The starting design is a 71-residue minibinder whose two helices are joined by a short strand and a loop. It finds no well-defined position on its target, an OB-fold protein from Chitinophagaceae. Nothing here has been measured: all structures and effects on binding are computed predictions.

Target sequence: MKKYMGYGLALMLIVAALWAYRIFSQKVPDVVQARPDITIHAAEMTKDFEANGAASNKHYNGKIIRVTGTATQVNQSGSVILNGGSDGSEIVIGLDQRHQQDVQKITVGKQAVFQALYTGYEAGTVGDGDDLLSSLGTTIHLRLGGLIKEN

Starting binder sequence: SIEYIIEKLIEIIRLVEELKEQIEKNRVYGDDDEDDPEVYESFEESSKRRIERFIKIKLIELIIEIIEEAQ

This is the structural model for those sequences.
């Protein structure tokens, strides 16, 4: 009688412990709550990469960026695109799971301040024969981000 | 002619394939991020937007060319 209830209880405790371990082992700092390493406007950040992409990648690598820019697109899947300041240039901010609800607070066309981690870029100009990228601009990628304020 | 338009569309398709290759060659990931699914998805979304913008530009150029030749 009670022997089988003991096995069921023990199994439930094991499952609960595994679930708790999984949750507590996710110790990703909230970049939005941290002190930013660099505070910059979107257009200025884009200019840095346009001037020297390799040096900028090295400079921004591993940095928490507080970036100010105008949102041009808000994806309900959890990303925001800022105007990069030059034709075709963009800053793409992937929102942290803890800040996904910020998509509801962001207005396209308004300037806003975000904080996120730099993850890479795509150059707009690389010259070898057929220079198709020159028409597309530079794209900067940030992630683990969130909204600080909207103006 | 219709044949001319078809040839131009095929050329645009070829240019799109070249653009895809150039985007991947010029993509620079930050430290230890290139295998992260979230980072990969972000870069793929960006690539789609860049390709769509390129196609729009090329189609508008084709439409303008057709209009000018009709004059």

The first mutant is L19V/V28H/D33Y, and its predicted binding strength is higher than that of the start. The binder now takes up a definite position. Its Val19, in the first helix, lies against target Leu132 and Leu133, while its His28 rests on target Tyr121 and pairs with it through a backbone hydrogen bond. In the binder's loop, Tyr33 covers target Leu117 and Thr119, a patch that plausibly suits a ring better than a carboxylate. The substitutions cannot be credited separately, and together they form the current lead.

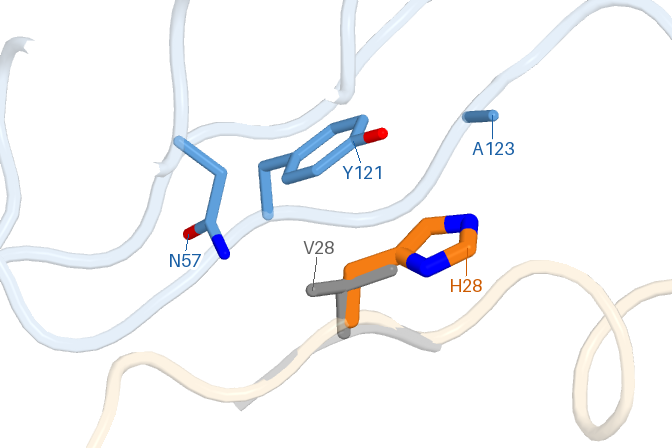
V28H beside target Asn57, Tyr121 and Ala123, with the old side chain gray, the new one orange and target residues blue. The close-ups each come from a single predicted structure, whose polar contacts are dashed; the description keeps to bonds found in a majority of the models.

With Y33R/E38M/F43E in place, predicted binding is far weaker than for the current lead, and the binder no longer settles anywhere. Binder Glu38 had formed a salt bridge with target Arg143, and binder Phe43 had covered target Gly120, Tyr121, Glu122 and His141. Removing that ion pair while turning two packing rings into charged groups offers several possible causes.

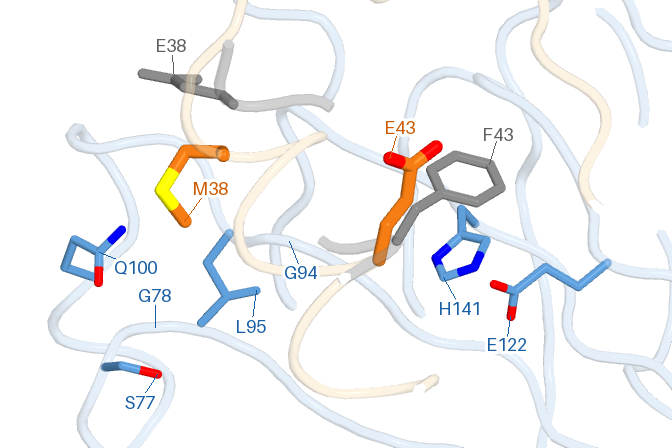
F43E and E38M, with target residues including Leu95, Gln100, Glu122 and His141.

Under I23L, the interface is expected to become neither stronger nor weaker. This first-helix side chain only grazes target Glu122 as isoleucine and target Leu136 as leucine, so the choice of isomer seems to matter little. The lead keeps Ile23.

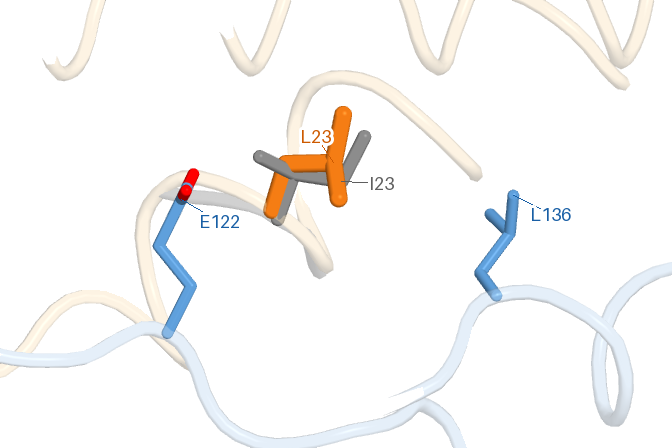
I23L near target Glu122 and Leu136.

N26S in the binder greatly strengthens predicted binding and joins the lead. At the end of the first helix, both residues touch target Ala123 and share a backbone hydrogen bond with it. The differences lie nearby: binder Gln22 gains packing and a hydrogen bond to the backbone of target Leu132, and binder Arg50 comes against target Glu122. The shorter serine may let these neighbors seat more closely.

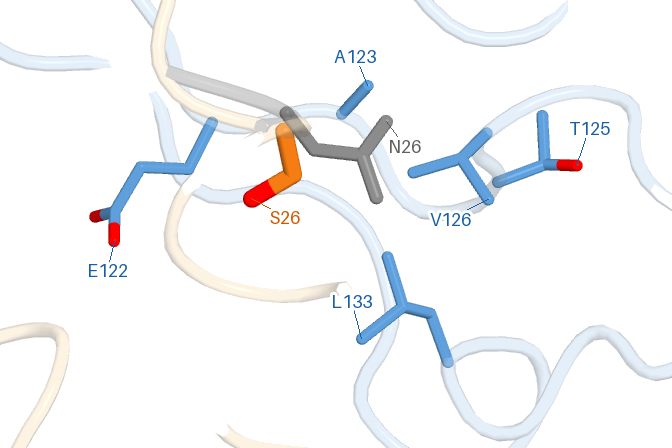
N26S among target Glu122, Ala123, Thr125, Val126 and Leu133.

Relative to the current lead, F54M is predicted to bind worse. In the second helix, methionine keeps the ring's contact with target Leu132 and also reaches Leu136. However, binder Gln22 loses its packing on target Val126 and its bond to the Leu132 backbone. The added nonpolar contact apparently fails to repay that loss, and Phe54 stays.

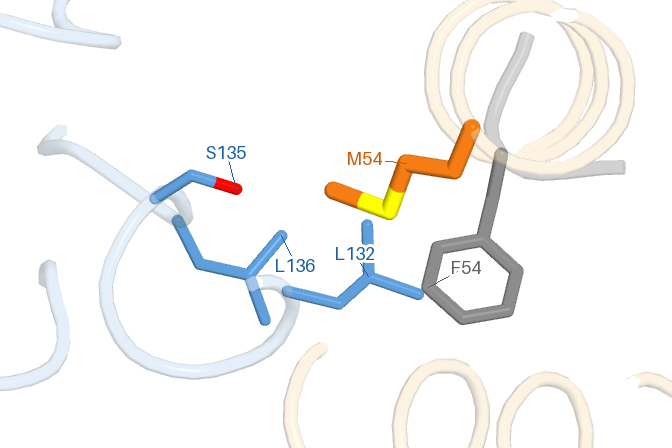
F54M near target Leu132, Ser135 and Leu136, with the old binder laid onto the new pose.

What happens with D31H/E38H/R53E is that predicted binding falls steeply, leaving no reliable placement. In the lead, binder Asp31 meets target Asn61, and binder Glu38 pairs with target Arg143. Binder Arg53 bridges to target Glu90 and bonds to the backbones of Gly88 and Leu136. Glutamate cannot donate those bonds and would face a like charge, though the other substitutions may contribute too.

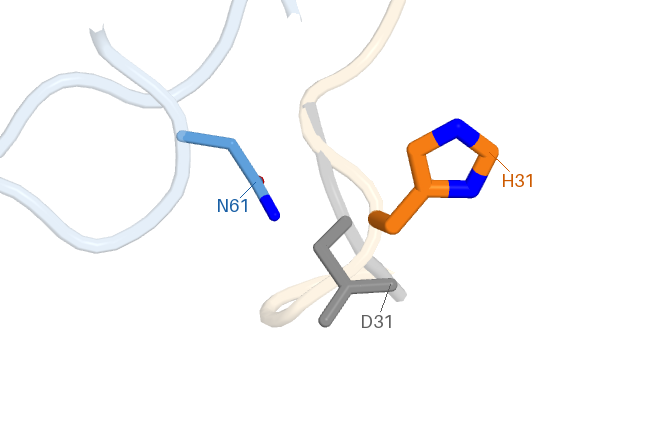
D31H beside target Asn61.

Computed binding strength for Q22W/S26G/E38D is far lower than for the current lead. Binder Asp38 preserves the bridge to target Arg143, so suspicion falls on the first helix. There, Trp22 touches target Thr125 and Leu133 but lacks glutamine's hydrogen bonds to the backbones of target Asp130 and Leu132. Binder Gly26 keeps its backbone bond to target Ala123 but gives up the packing.

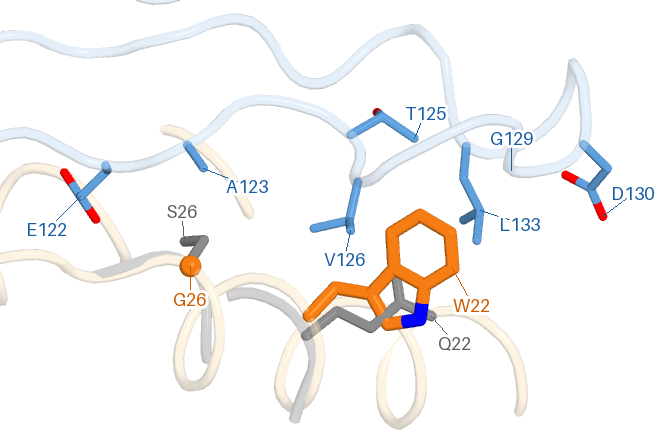
Q22W and S26G, with target residues including Ala123, Thr125, Asp130 and Leu133.

With E18I in place, modelled binding is about the same as for the current lead. Either side chain leans from the first helix onto target Leu132, suggesting that glutamate's methylene groups already supply what this contact needs. The substitution is not retained.

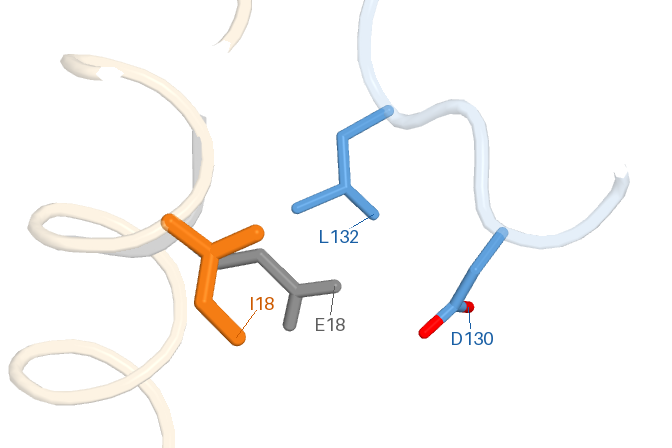
E18I near target Asp130 and Leu132.

Under Q22R/K25F/R50F, the interface is predicted to become much weaker, and no clear binding mode remains. Binder Lys25 had hardly engaged the target, but the other two positions were closely involved. Besides replacing the Gln22 amide, the mutant removes binder Arg50, which had paired with target Glu122 and bonded to the backbones of Ala123 and Gly137. A phenyl ring can make none of those polar interactions.

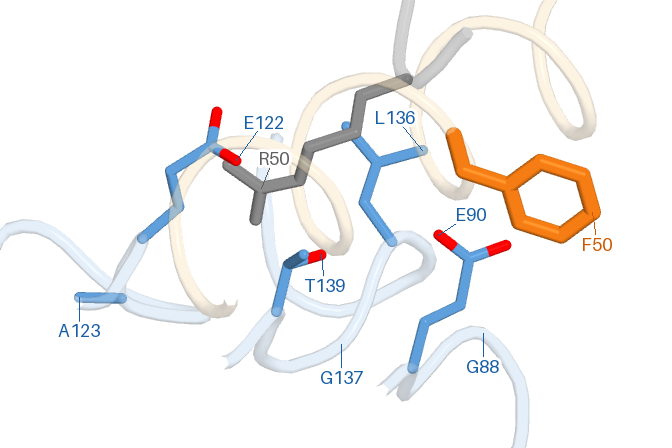
R50F laid onto the earlier design's pose, with target residues including Glu122, Ala123, Leu136 and Gly137.

E18I/Y33L/R50Y in the binder sharply weakens predicted binding, again without a settled position. E18I was neutral alone, which points toward the other two substitutions. Leucine removes the flat ring over target Leu117 and Thr119, while tyrosine removes the positive charge facing target Glu122.

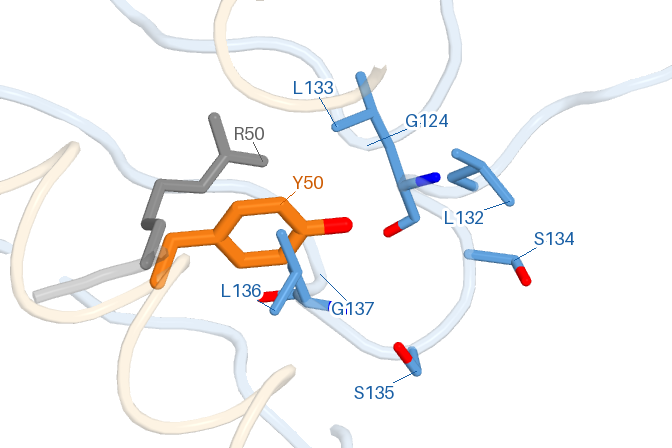
R50Y laid onto the earlier design's pose, with target Gly124 and Leu132 through Gly137.

Relative to the current lead, G30D is expected to bind about equally well. This loop position keeps its backbone bond to target Thr119, and aspartate adds packing on target Asn61, Tyr118 and Thr119, plus a bond to the Gly62 backbone. Neighboring binder Asp31 lets go of target Asn61, however, so gains and losses may cancel. The lead is unchanged.

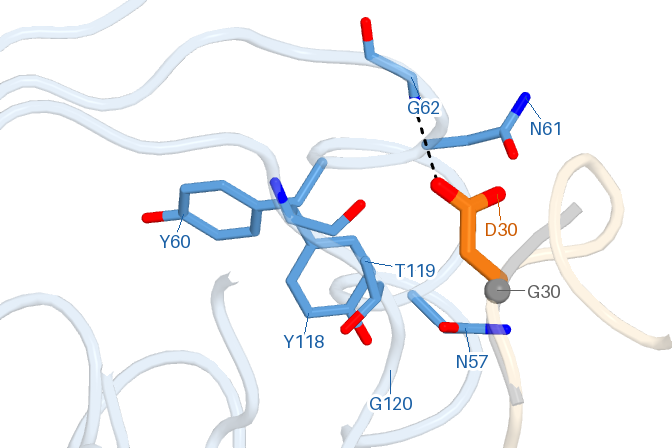
G30D, with target residues including Asn61, Gly62, Tyr118 and Thr119.

With S42Q/S46H/R50Y, predicted binding goes down a long way. All three second-helix residues find new target partners: Gln42 reaches Val92 and Leu142, His46 bonds to Glu90, and Tyr50 bonds to Ser135 and the Leu132 backbone. Yet target Glu122 loses its hydrogen bonds from binder Ser46 and Ser47 and its salt bridge with Arg50. A replacement bridge from binder Arg27 appears insufficient to make up for that network.

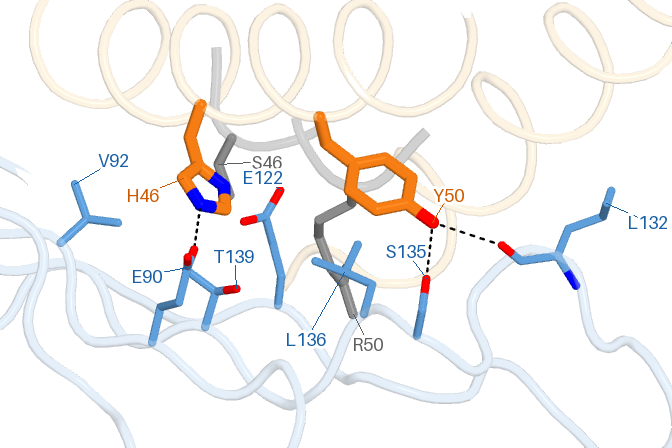
R50Y and S46H, with target residues including Glu90, Val92, Glu122 and Ser135.

Predicted binding strength for D31P is higher than for the current lead, and the substitution is carried forward. Proline still touches target Asn61, while hydrogen bonding to that residue passes to binder Asp32. The backbone of binder Tyr29 also gains a bond to target Asn57. Proline's restricted backbone may hold the loop in a favorable shape, outweighing a few contacts lost along the helices.

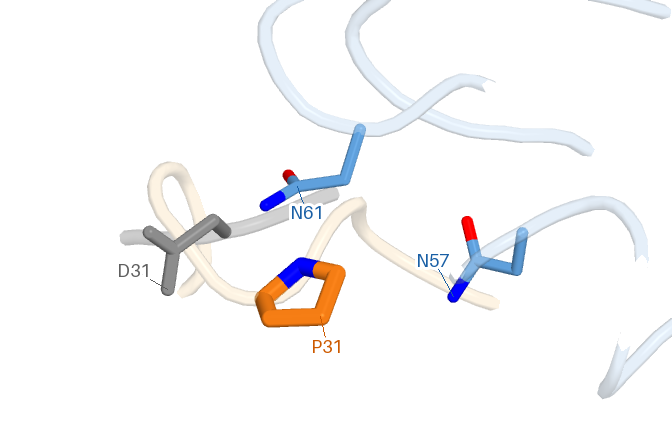
D31P beside target Asn57 and Asn61.

With the reversion S26N in place, modelled binding is far weaker than for the current lead. Asparagine retains the contacts with target Ala123 and adds one with Leu133, but binder Gln22 loses target Val126 and its bond to the Asp130 backbone. Serine has now outperformed asparagine in two backgrounds, plausibly because the larger residue disturbs the fit around Gln22.

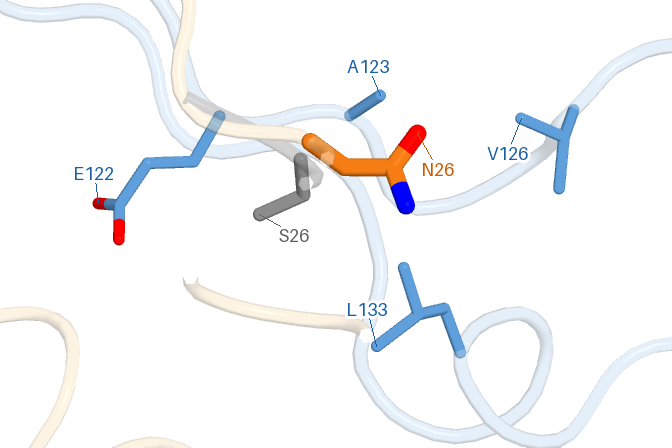
S26N among target Glu122, Ala123, Val126 and Leu133.

Under V19I/D32P/R53Y, the interface is expected to weaken greatly. Binder Ile19 adds contact with target Leu136, but Pro32, lacking both a backbone NH and a polar side chain, forfeits the bonds to target Asn61. Binder Tyr53 still rests on target Leu136, without arginine's bonds to the target backbone or its bridge to Glu90. Either set of polar losses could explain the decline.

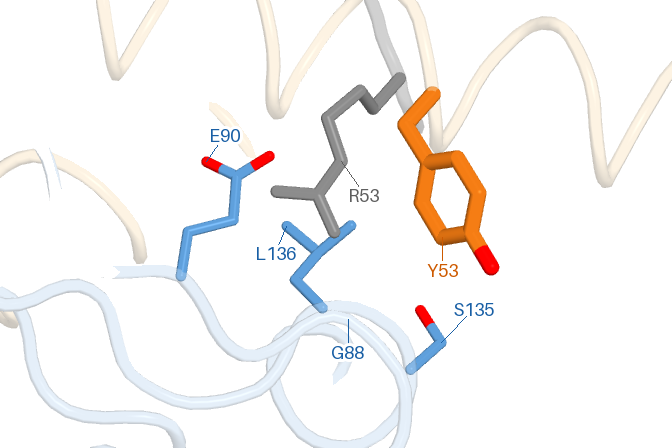
R53Y near target Gly88, Glu90, Ser135 and Leu136.

S26D/E38Y/R50A in the binder severely weakens computed binding and leaves its placement uncertain. The mutant removes the salt bridges to target Arg143 and Glu122 and puts a carboxylate at the position next to target Ala123. Added negative charge so near Glu122 is probably unwelcome, although the three effects cannot be separated.

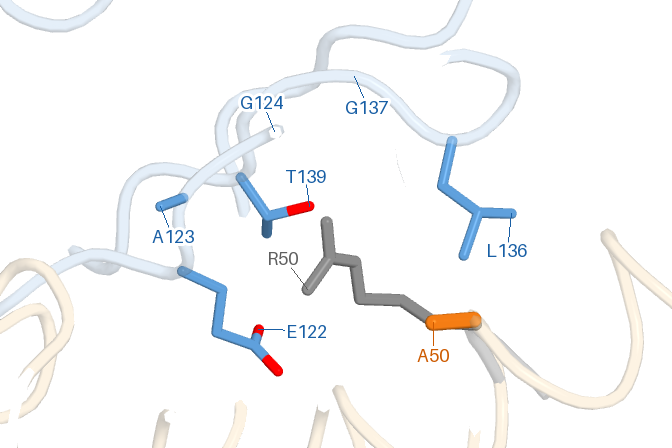
R50A laid onto the earlier design's pose, with target residues including Glu122, Ala123, Leu136 and Gly137.

Relative to the current lead, G30A/Y33F/S42D is predicted to bind better, and it becomes the lead. Binder Ala30 keeps the backbone bond to target Thr119 and adds packing against Tyr118 and Thr119. Binder Phe33 covers the same target residues as tyrosine, suggesting that the hydroxyl is dispensable. Binder Asp42 turns a glancing contact into a second salt bridge with target Arg143. Which substitution matters most is unresolved.

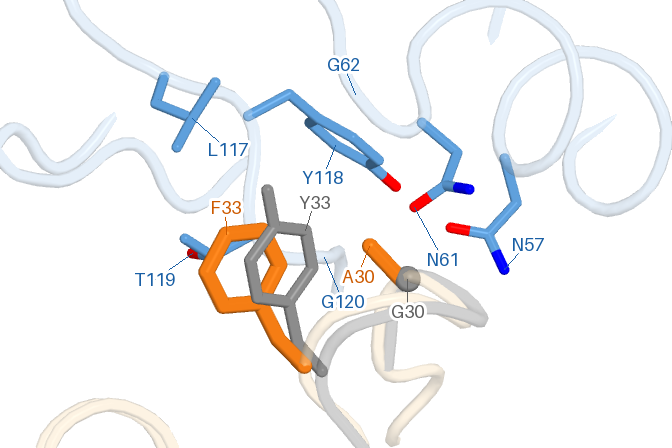
G30A and Y33F, with target residues including Asn61, Leu117, Tyr118 and Thr119.

What happens with Q22H/A30L/P31D is that predicted binding drops sharply. Binder His22 touches only target Thr125, abandoning glutamine's hydrogen bonds. Binder Leu30 reaches target Asn61, but Asp31 makes no lasting contact and binder Tyr29 loses its bond to target Asn57. Binder Val19 and Ile23 also part from their target leucines, so both helix and loop seem to loosen.

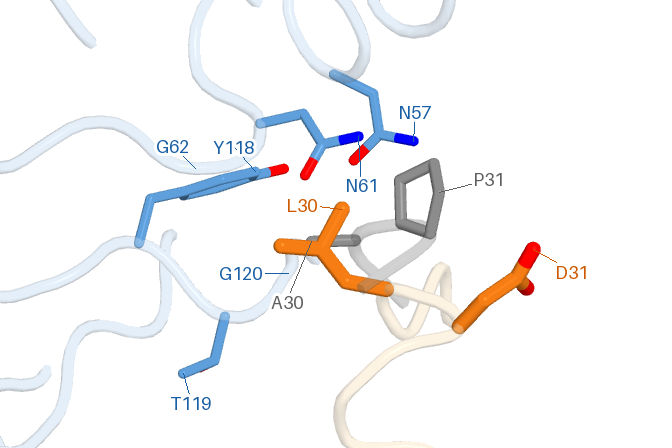
A30L and P31D, with target residues including Asn57, Asn61, Tyr118 and Thr119.

The best design overall is therefore the lead formed by G30A/Y33F/S42D. It differs from the start by L19V/N26S/V28H/G30A/D31P/D33F/S42D and is predicted to bind far better, through a well-defined interface.

Final binder sequence: SIEYIIEKLIEIIRLVEEVKEQIEKSRHYAPDFEDDPEVYEDFEESSKRRIERFIKIKLIELIIEIIEEAQ

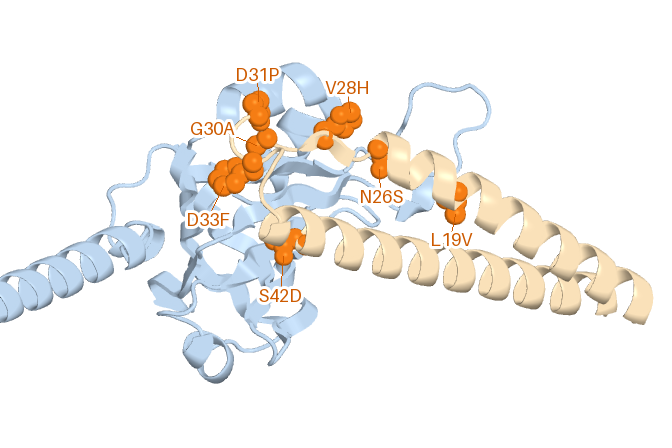
The final complex, with the target pale blue, the binder pale orange and side chains that differ from the start as orange spheres.

The predictions favor a binder that follows target Thr119, Tyr121 and Ala123 with backbone hydrogen bonds from its positions 30, 28 and 26. Serine at 26 and proline at 31 have the clearest support, each from a single substitution. The favored loop also has a small residue at 30, a hydrogen-bonding Asp32 for target Asn61, and an aromatic ring at 33. Around target Leu132 and Leu136, binder Val19, Ile23 and Phe54 supply nonpolar packing, while the Gln22 amide holds the target backbone.

Along the second helix, the predictions favor an aromatic Phe43 amid matched polar groups: binder Glu38 and Asp42 for target Arg143, binder Ser46, Ser47 and Arg50 for target Glu122, and binder Arg49 and Arg53 for target Glu90. They disfavor asparagine at 26 and methionine at 54. Every mutant that replaces binder Gln22, Arg50 or Arg53 also fares much worse, though always alongside other substitutions, which suggests that extra bulk is a poor trade for these hydrogen bonds and ion pairs.